Researcher: How can a small helical binder cover a site where exposed hydrocarbon and aromatic side chains lie among charged ones? The target is a cytidyltransferase-like domain-containing protein from Candidatus Magasanikbacteria.

Target sequence: MSKKVLVFGTFDIVHAGHIHMLNEAKDYGDYLTVIVSRDDTAAQVKGNAPIYGENDRVEAVKALSIADKVRLGNLGEDKYQVIREEDPDIIGLGYDQVAFVDKLKENIKEGIEIVQLKAYKPEIYKSSKIKEQMRKEGKL

Starting binder, 71 residues: MSRRERWRRALRRALIEEAGLTEEEAEFIVDDMDAFGVDEEEAREYVRLLERGEPRLAAQLYARLERRLRQ

Predicted starting complex, target first:
């Protein structure tokens, strides 16, 4: 059975955390749609206006070549309309989006699975840096 | 201060002052670029793309660098 996965984000400055999150989301299903926040929504959520406009952010996410579809969120008052339009089987929430789980469940149809996507794990890189520093200092 | 630490501080500063990133955003990018093994010219091109308002090209470059790490 084909499974459609939906994720949300601002994606102002793309970094490895975003790439890992999208790859994990894609592995949950067969088709990944990314919803990029509108400029007004992003300003409210982040507390600062994004550096790049919403259309530029869509194009940046497309350039990652991970998602099957990338689109903007809805205009207007019904912020859950995009979920009805895309009709996903799974909604993936990033590490920083967990606080919205209860409100989301109240506003989507029953049967949509909500999963928490894992945080990017920079500890792997930090451990390598510590070992490299010890080697440079001659402690190994 | 080591050459690596000087490189990291210069990149962080350029990301904030030239590309307009927040301190948190710059920290993510610096850590990534360091882990990717990016040289000075690659990092400079990324900053220039962001400064020029080319986030699509910047994201494309970033994805290519990240894939290099996994190969």
């Amino acid at each position: 059975m084909s499974k459609k996965v939906l994720v949300f984000g601002t994606f102002d400055i793309v970094h490895a955390g975003h790439i890992h999150m999208l790859n994990e989301a894609k592995d949950y299903g067969d088709y990944l749609t990314v919803i990029v926040s509108r400029d007004d929504t992003a300003a409210q959520v982040k507390g600062n206006a994004p550096i790049y406009g919403e259309n530029d952010r869509v194009e940046a996410v497309k350039a990652l070549s991970i998602a099957d579809k990338v689109r903007l969120g809805n205009l207007g008052e019904d912020k859950y309309q995009v979920i009805r339009e895309e009709d996903p089987d799974i909604i993936g929430l990033g590490y920083d989006q967990v606080a919205f789980v209860d409100k989301l469940k109240e506003n989507i149809k029953e049967g949509i699975e909500i999963v928490q996507l894992k945080a990017y794990k920079p500890e792997i890189y930090k451990s390598s840096k510590i070992k490299e520093q010890m080697r440079k200092e001659g402690k190994l | 201060m080591s050459r690596r630490e000087r490189w990291r501080r210069a990149l962080r500063r350029a990301l904030i002052e030239e590309a307009g990133l927040t301190e948190e955003e710059a920290e993510f990018i610096v850590d990534d670029m360091d882990a990717f093994g990016v040289d000075e010219e690659e990092a400079r091109e990324y900053v220039r793309l962001l400064e020029r308002g080319e986030p699509r090209l910047a994201a494309q470059l970033y994805a290519r660098l990240e894939r290099r790490l996994r190969q």

Modeller: It has to bury the greasy patches without stranding polar groups. Binder helix 2 lies against target Ile13, His15 and Ala16, while helix 4 reaches target Ile19, Tyr52, Ala60 and Leu64. Every structure and outcome here is computed, and none is measured. Each design is compared with the reference, the best binder so far.

Researcher: What does mutating binder Ala59 to Phe do, in helix 4?

Modeller: Predicted binding is weaker. Alanine touches target Ala60, and the ring adds target Ile13 and Val14, but binder Pro55 loses target Asp56. The extra bulk may unsettle a close fit.

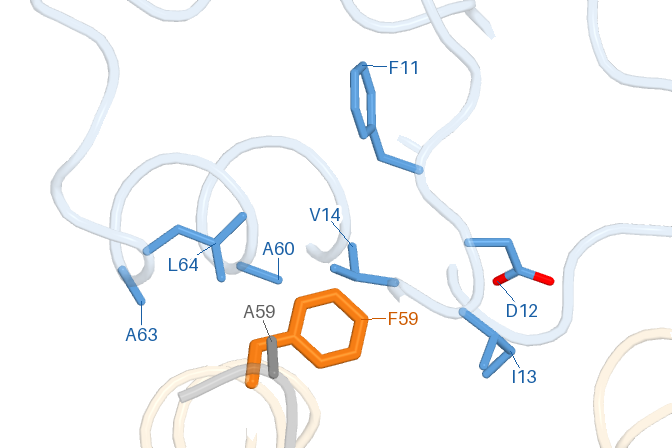
Ala59 to Phe near target Ile13, Val14 and Ala60, with the old side chain gray, the new one orange and target residues blue. These views use one predicted model apiece and draw its polar contacts as dashes; only those that persist from model to model count as bonds in the text.

Researcher: And Tyr62 to Phe, in the same helix?

Modeller: Predicted binding is much stronger, and this becomes the reference. The ring keeps target His15 and gains target Ile19. Without its hydroxyl, it probably settles more easily against that hydrocarbon side chain.

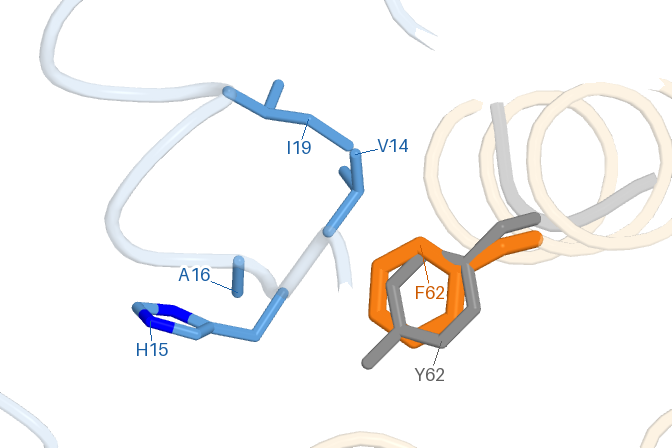
Tyr62 to Phe beside target His15 and Ile19.

Researcher: What about Arg4 to Phe in helix 1, with Ala63 to Glu in helix 4?

Modeller: The pair makes predicted binding far weaker. Neither residue at position 4 holds a steady target contact. Position 63 still meets target Leu64, where a carboxylate may be costly, though either mutation could be responsible.

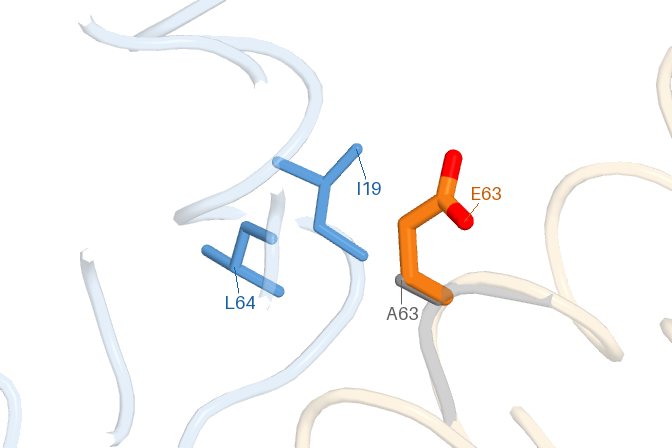
Ala63 to Glu near target Ile19 and Leu64.

Researcher: Leu50 to Tyr in helix 3, together with Ala59 to Leu?

Modeller: Much weaker predicted binding, with no reliable placement of the binder. In the reference, Leu50 touches target Tyr52 and hydrogen-bonds to it through the backbone, while Ala59 meets target Ala60. Either larger replacement might crowd the interface.

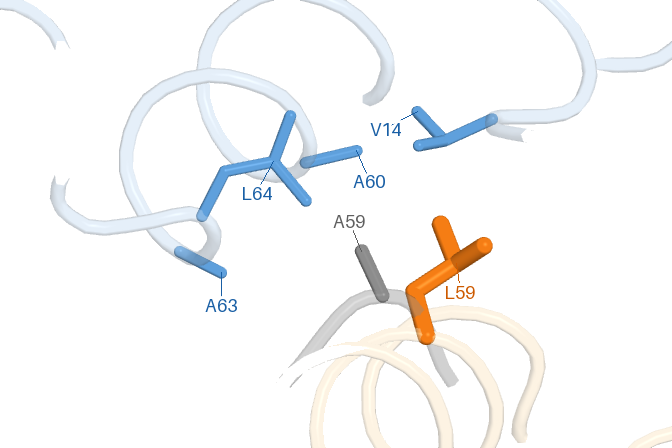
Ala59 to Leu near target Val14 and Ala60.

Researcher: Suppose Leu21, in a loop, goes to Asp, and Ala63 to Glu.

Modeller: Binding is predicted to be far weaker, and the docking is uncertain. The original residues touch target Ile13 and Leu64, respectively. Both mutations bring charge to hydrocarbon surfaces, which would plausibly mean shedding water for little return.

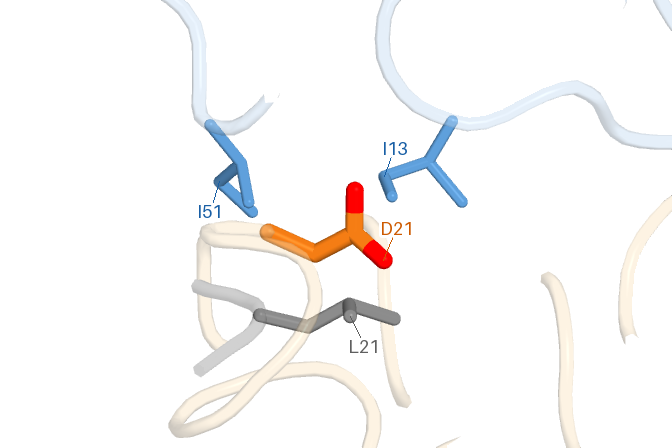
Leu21 to Asp near target Ile13 and Ile51.

Researcher: How about Leu21 to Met with Phe62 back to Tyr?

Modeller: Predicted binding weakens sharply. Methionine keeps target Ile13. Tyrosine hydrogen-bonds to the backbone of target Ala16 but gives up target Ile19, and binder Ala63 loses target Leu64. That fits the earlier preference for phenylalanine, although methionine may contribute.

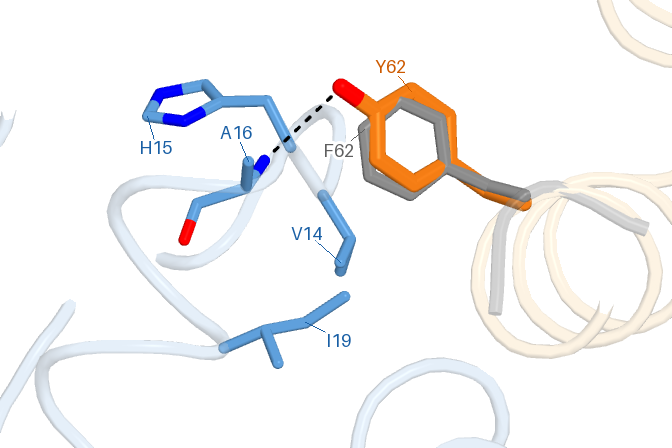
Phe62 to Tyr beside target His15, Ala16 and Ile19.

Researcher: Glu25 to Lys in helix 2, plus Phe62 to Arg?

Modeller: This design has far weaker predicted binding. Lysine turns a like-charge encounter with target Asp12 into a salt bridge, but arginine trades target His15 and Ile19 for Ala16, and the binder shifts. Losing the ring's contacts may outweigh the ion pair.

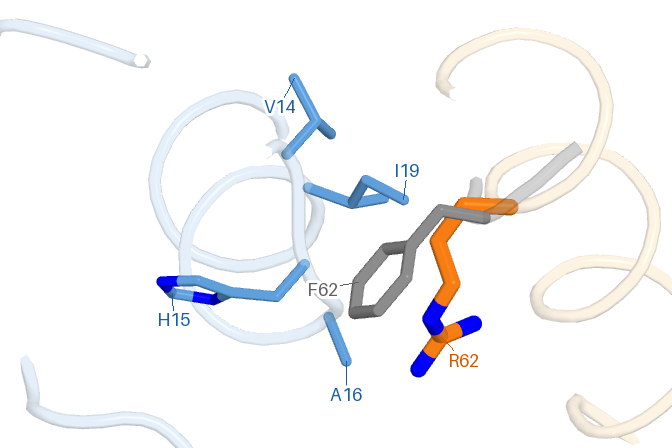
Phe62 to Arg near target His15, Ala16 and Ile19.

Researcher: What happens with Ile29 to His and Asp32 to Leu, both in helix 2?

Modeller: Predicted binding becomes much weaker, and no trustworthy arrangement emerges. Ile29 normally lies against target Ile13 and His15, while Asp32 hydrogen-bonds to the backbone of target Ala16. Histidine is more polar than isoleucine, and leucine's side chain cannot make that bond, so both are suspects.

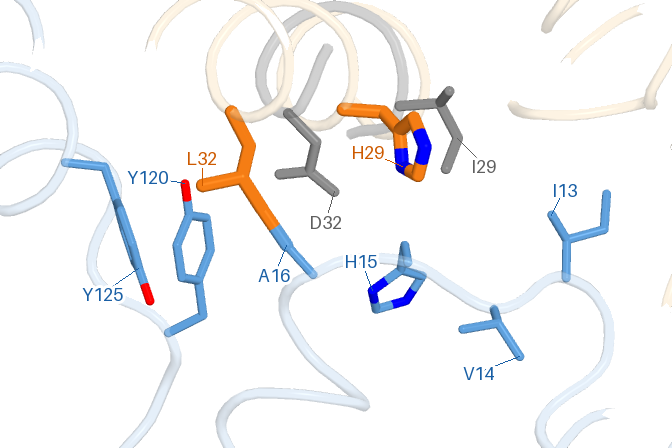
Ile29 to His and Asp32 to Leu near target Ile13, His15 and Ala16.

Researcher: Tyr46 to Arg in helix 3, alongside Ala63 to Glu?

Modeller: Far weaker predicted binding, with the binder's position unresolved. Tyr46 only grazes target Ile13 and Val14 in the reference, and Ala63 meets target Leu64. Glu63 recurs in these weakened designs, but always with another mutation, so its share is unclear.

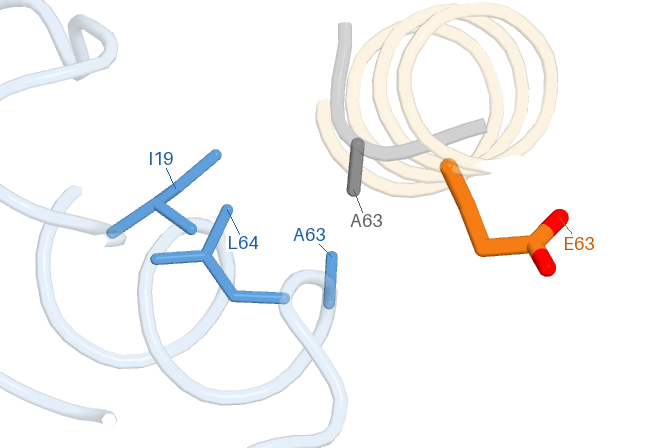
Ala63 to Glu near target Ile19 and Leu64.

Researcher: And Asp32 to Ala alone?

Modeller: That is enough to make predicted binding much weaker, leaving no dependable model of the complex. Alanine's methyl cannot replace the hydrogen bond to target Ala16. That residue begins a helix, where backbone NH groups need partners, so aspartate probably acts as an anchor.

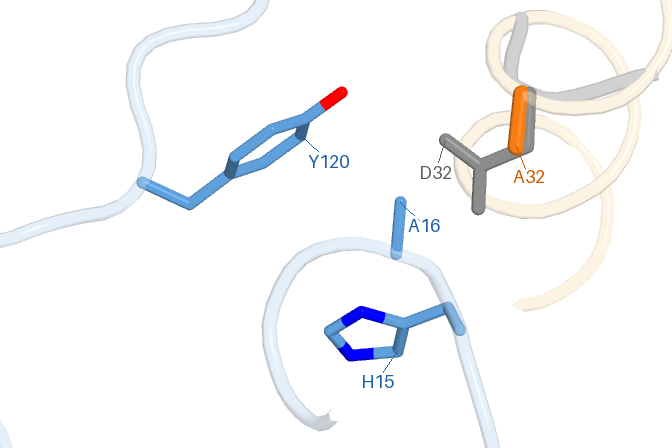
Asp32 to Ala near target His15 and Ala16.

Researcher: What of Glu25 to Asp with Phe62 to Trp?

Modeller: Together they leave predicted binding far weaker. Aspartate keeps a negative charge near target Asp12. Tryptophan touches target His15 and Ala16 but misses Ile19, suggesting a poorer fit for the larger ring. A new salt bridge from binder Asp34 to target Lys126 does not compensate.

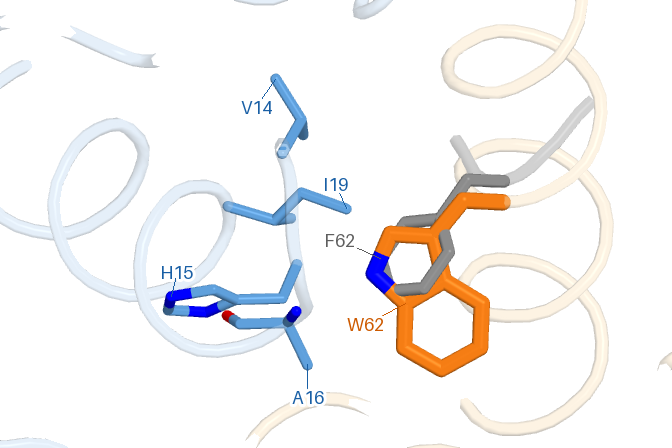
Phe62 to Trp beside target His15, Ala16 and Ile19.

Researcher: Glu25 to Gln, with Pro55 to Val in helix 4?

Modeller: Predicted binding is stronger, and both mutations enter the reference. Glutamine replaces the like-charge approach to target Asp12 with a hydrogen bond. Valine keeps target Tyr52 but loses Asp56 here, while binder Phe36 gains target Ala16. Relieving repulsion is a plausible cause, though neither mutation appears alone.

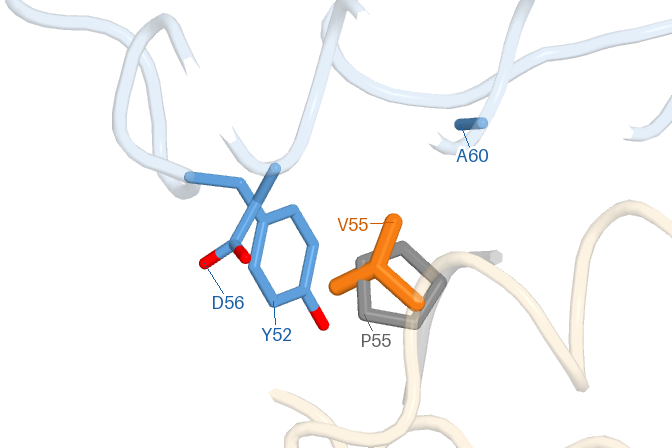
Pro55 to Val near target Tyr52 and Asp56.

Researcher: Then Leu21 to Ser with Ile29 to Trp?

Modeller: The prediction is much weaker binding, without a credible docked structure. In the reference, Leu21 touches target Ile13 and Ile51, and Ile29 touches target Ile13 and His15. Shrinking one and enlarging the other may spoil their shared hold on that isoleucine.

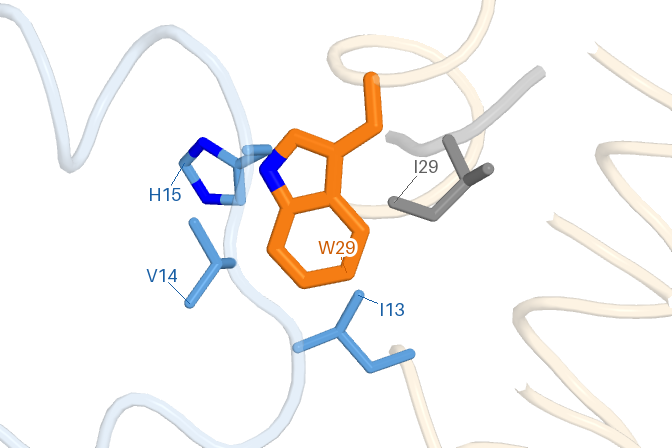
Ile29 to Trp near target Ile13, Val14 and His15.

Researcher: How do Phe28 to Ile in helix 2 and Leu69 to Ala in helix 4 fare?

Modeller: They give stronger predicted binding, so both are carried forward. Isoleucine retains the contact with target His15. Alanine meets target Tyr125, whereas Leu69 has no steady contact in the preceding reference. Smaller side chains may allow a closer approach, but the credit belongs to the pair.

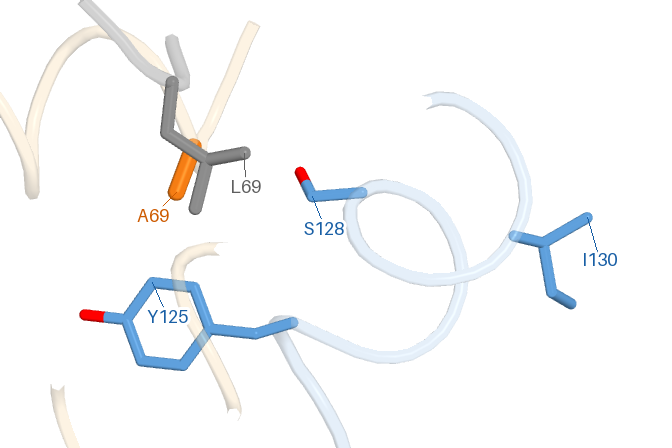
Leu69 to Ala near target Tyr125 and Ser128.

Researcher: What about Ile29 to Trp by itself?

Modeller: Predicted binding comes out weaker. Tryptophan keeps target Ile13 and His15 and adds Val14, including a hydrogen bond to its backbone. However, binder Gln25 loses its bond to target Asp12, so the new contacts may come at a neighbour's expense.

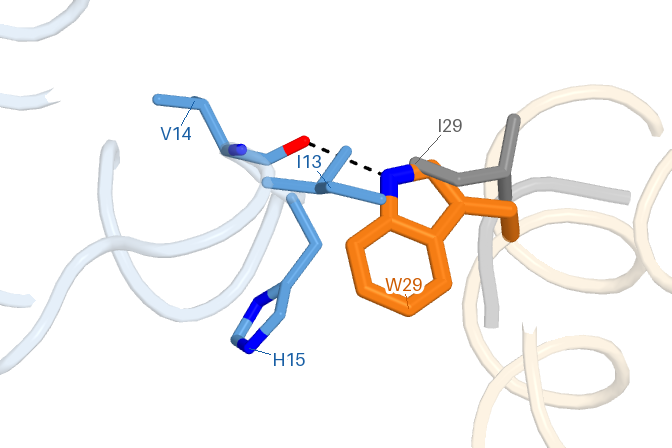
Ile29 to Trp against target Ile13, Val14 and His15.

Researcher: Val55 to Leu with Phe62 to Gln?

Modeller: Predicted binding turns far weaker. In this reference Val55 touches target Tyr52 and Asp56, but leucine holds neither. Of the ring's partners, target His15, Ala16 and Ile19, glutamine keeps only Ile19. The binder shifts and its Ile29 leaves target His15, suggesting that support is lost across the interface.

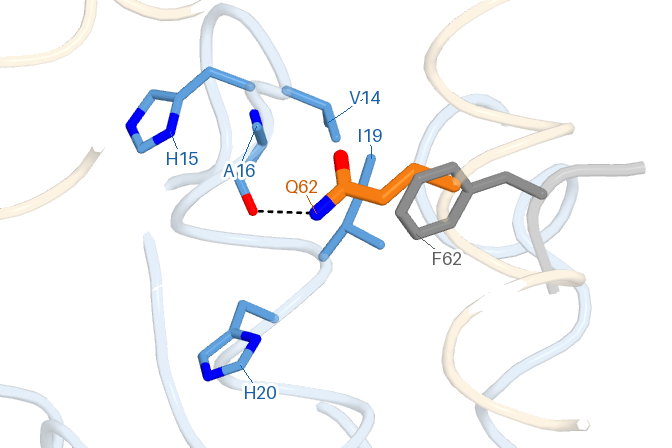
Phe62 to Gln near target His15, Ala16 and Ile19.

Researcher: And Val55 to Phe?

Modeller: Predicted binding is about the same, so valine stays. Both residues touch target Tyr52 and Asp56. There seems to be room for a ring, but no clear reward.

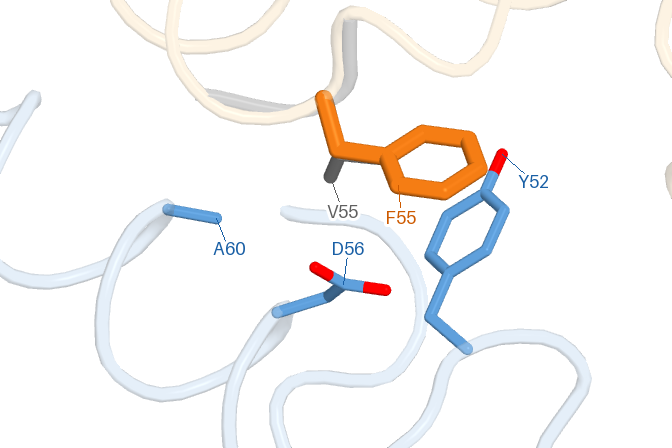
Val55 to Phe beside target Tyr52 and Asp56.

Researcher: What does Ala59 to Lys do?

Modeller: It makes predicted binding much weaker, and the binder cannot be placed with confidence. A long, charged chain replaces the methyl facing target Ala60. Taken with the phenylalanine and leucine designs, this suggests that space there is tight.

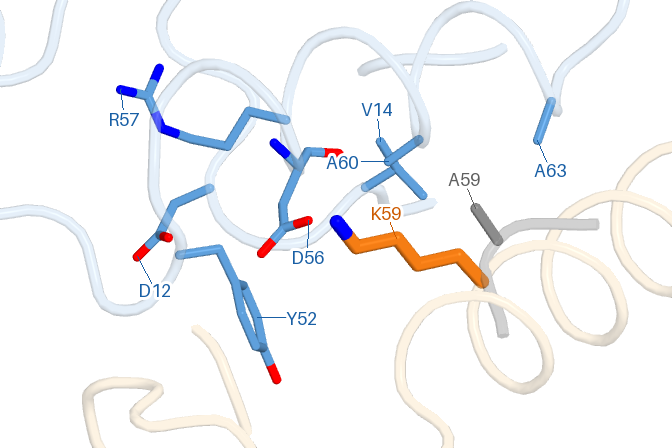
Ala59 to Lys near target Val14, Asp56 and Ala60.

Researcher: Gln60 to Ser in helix 4, with Ala69 to Glu?

Modeller: Predicted binding is essentially unchanged, and the reference stands. Either residue at binder position 60 just brushes target Ala63. Glutamate keeps target Tyr125 and hydrogen-bonds to target Ser127, while binder Arg56 gains a salt bridge with target Glu59. These added contacts do not explain the level outcome.

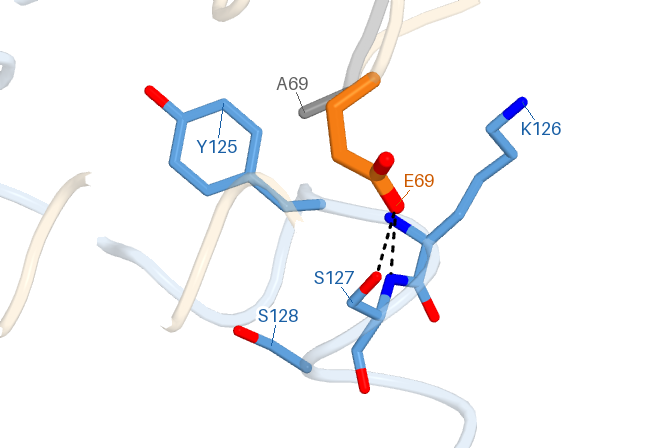
Ala69 to Glu near target Tyr125 and Ser127.

Researcher: Which design is best overall?

Modeller: The one combining Tyr62 to Phe, Glu25 to Gln, Pro55 to Val, Phe28 to Ile and Leu69 to Ala. Its predicted binding is far stronger than the starting binder's, and its interface is confidently modelled.

Final sequence: MSRRERWRRALRRALIEEAGLTEEQAEIIVDDMDAFGVDEEEAREYVRLLERGEVRLAAQLFARLERRARQ

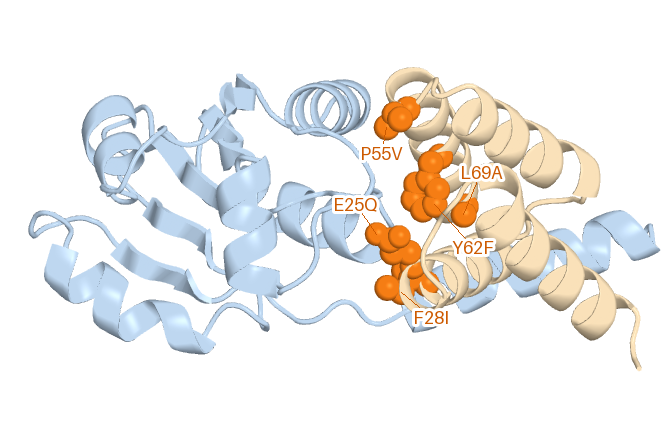
The final complex, with the target pale blue, the binder pale orange and side chains that differ from the start as orange spheres.

Researcher: So what does this target want from a binder?

Modeller: The predictions favor Phe62 against target His15, Ala16 and Ile19, Asp32 bonded to the backbone of target Ala16, and a small Ala59 facing target Ala60. Single mutations support those choices, and Ile29 over tryptophan beside target Ile13 and His15.

From paired mutations, they more tentatively favor hydrophobic Leu21 at target Ile13, neutral Gln25 at target Asp12, Ile28 at target His15 and Ala63 at target Leu64. Position 55 accepts valine or phenylalanine beside target Tyr52, and position 69 appears to accept alanine or glutamate beside target Tyr125.

They argue against bulk at binder positions 29 and 59, polar or larger replacements for Phe62, removal of Asp32 and, less certainly, charge against the target's hydrocarbon patches.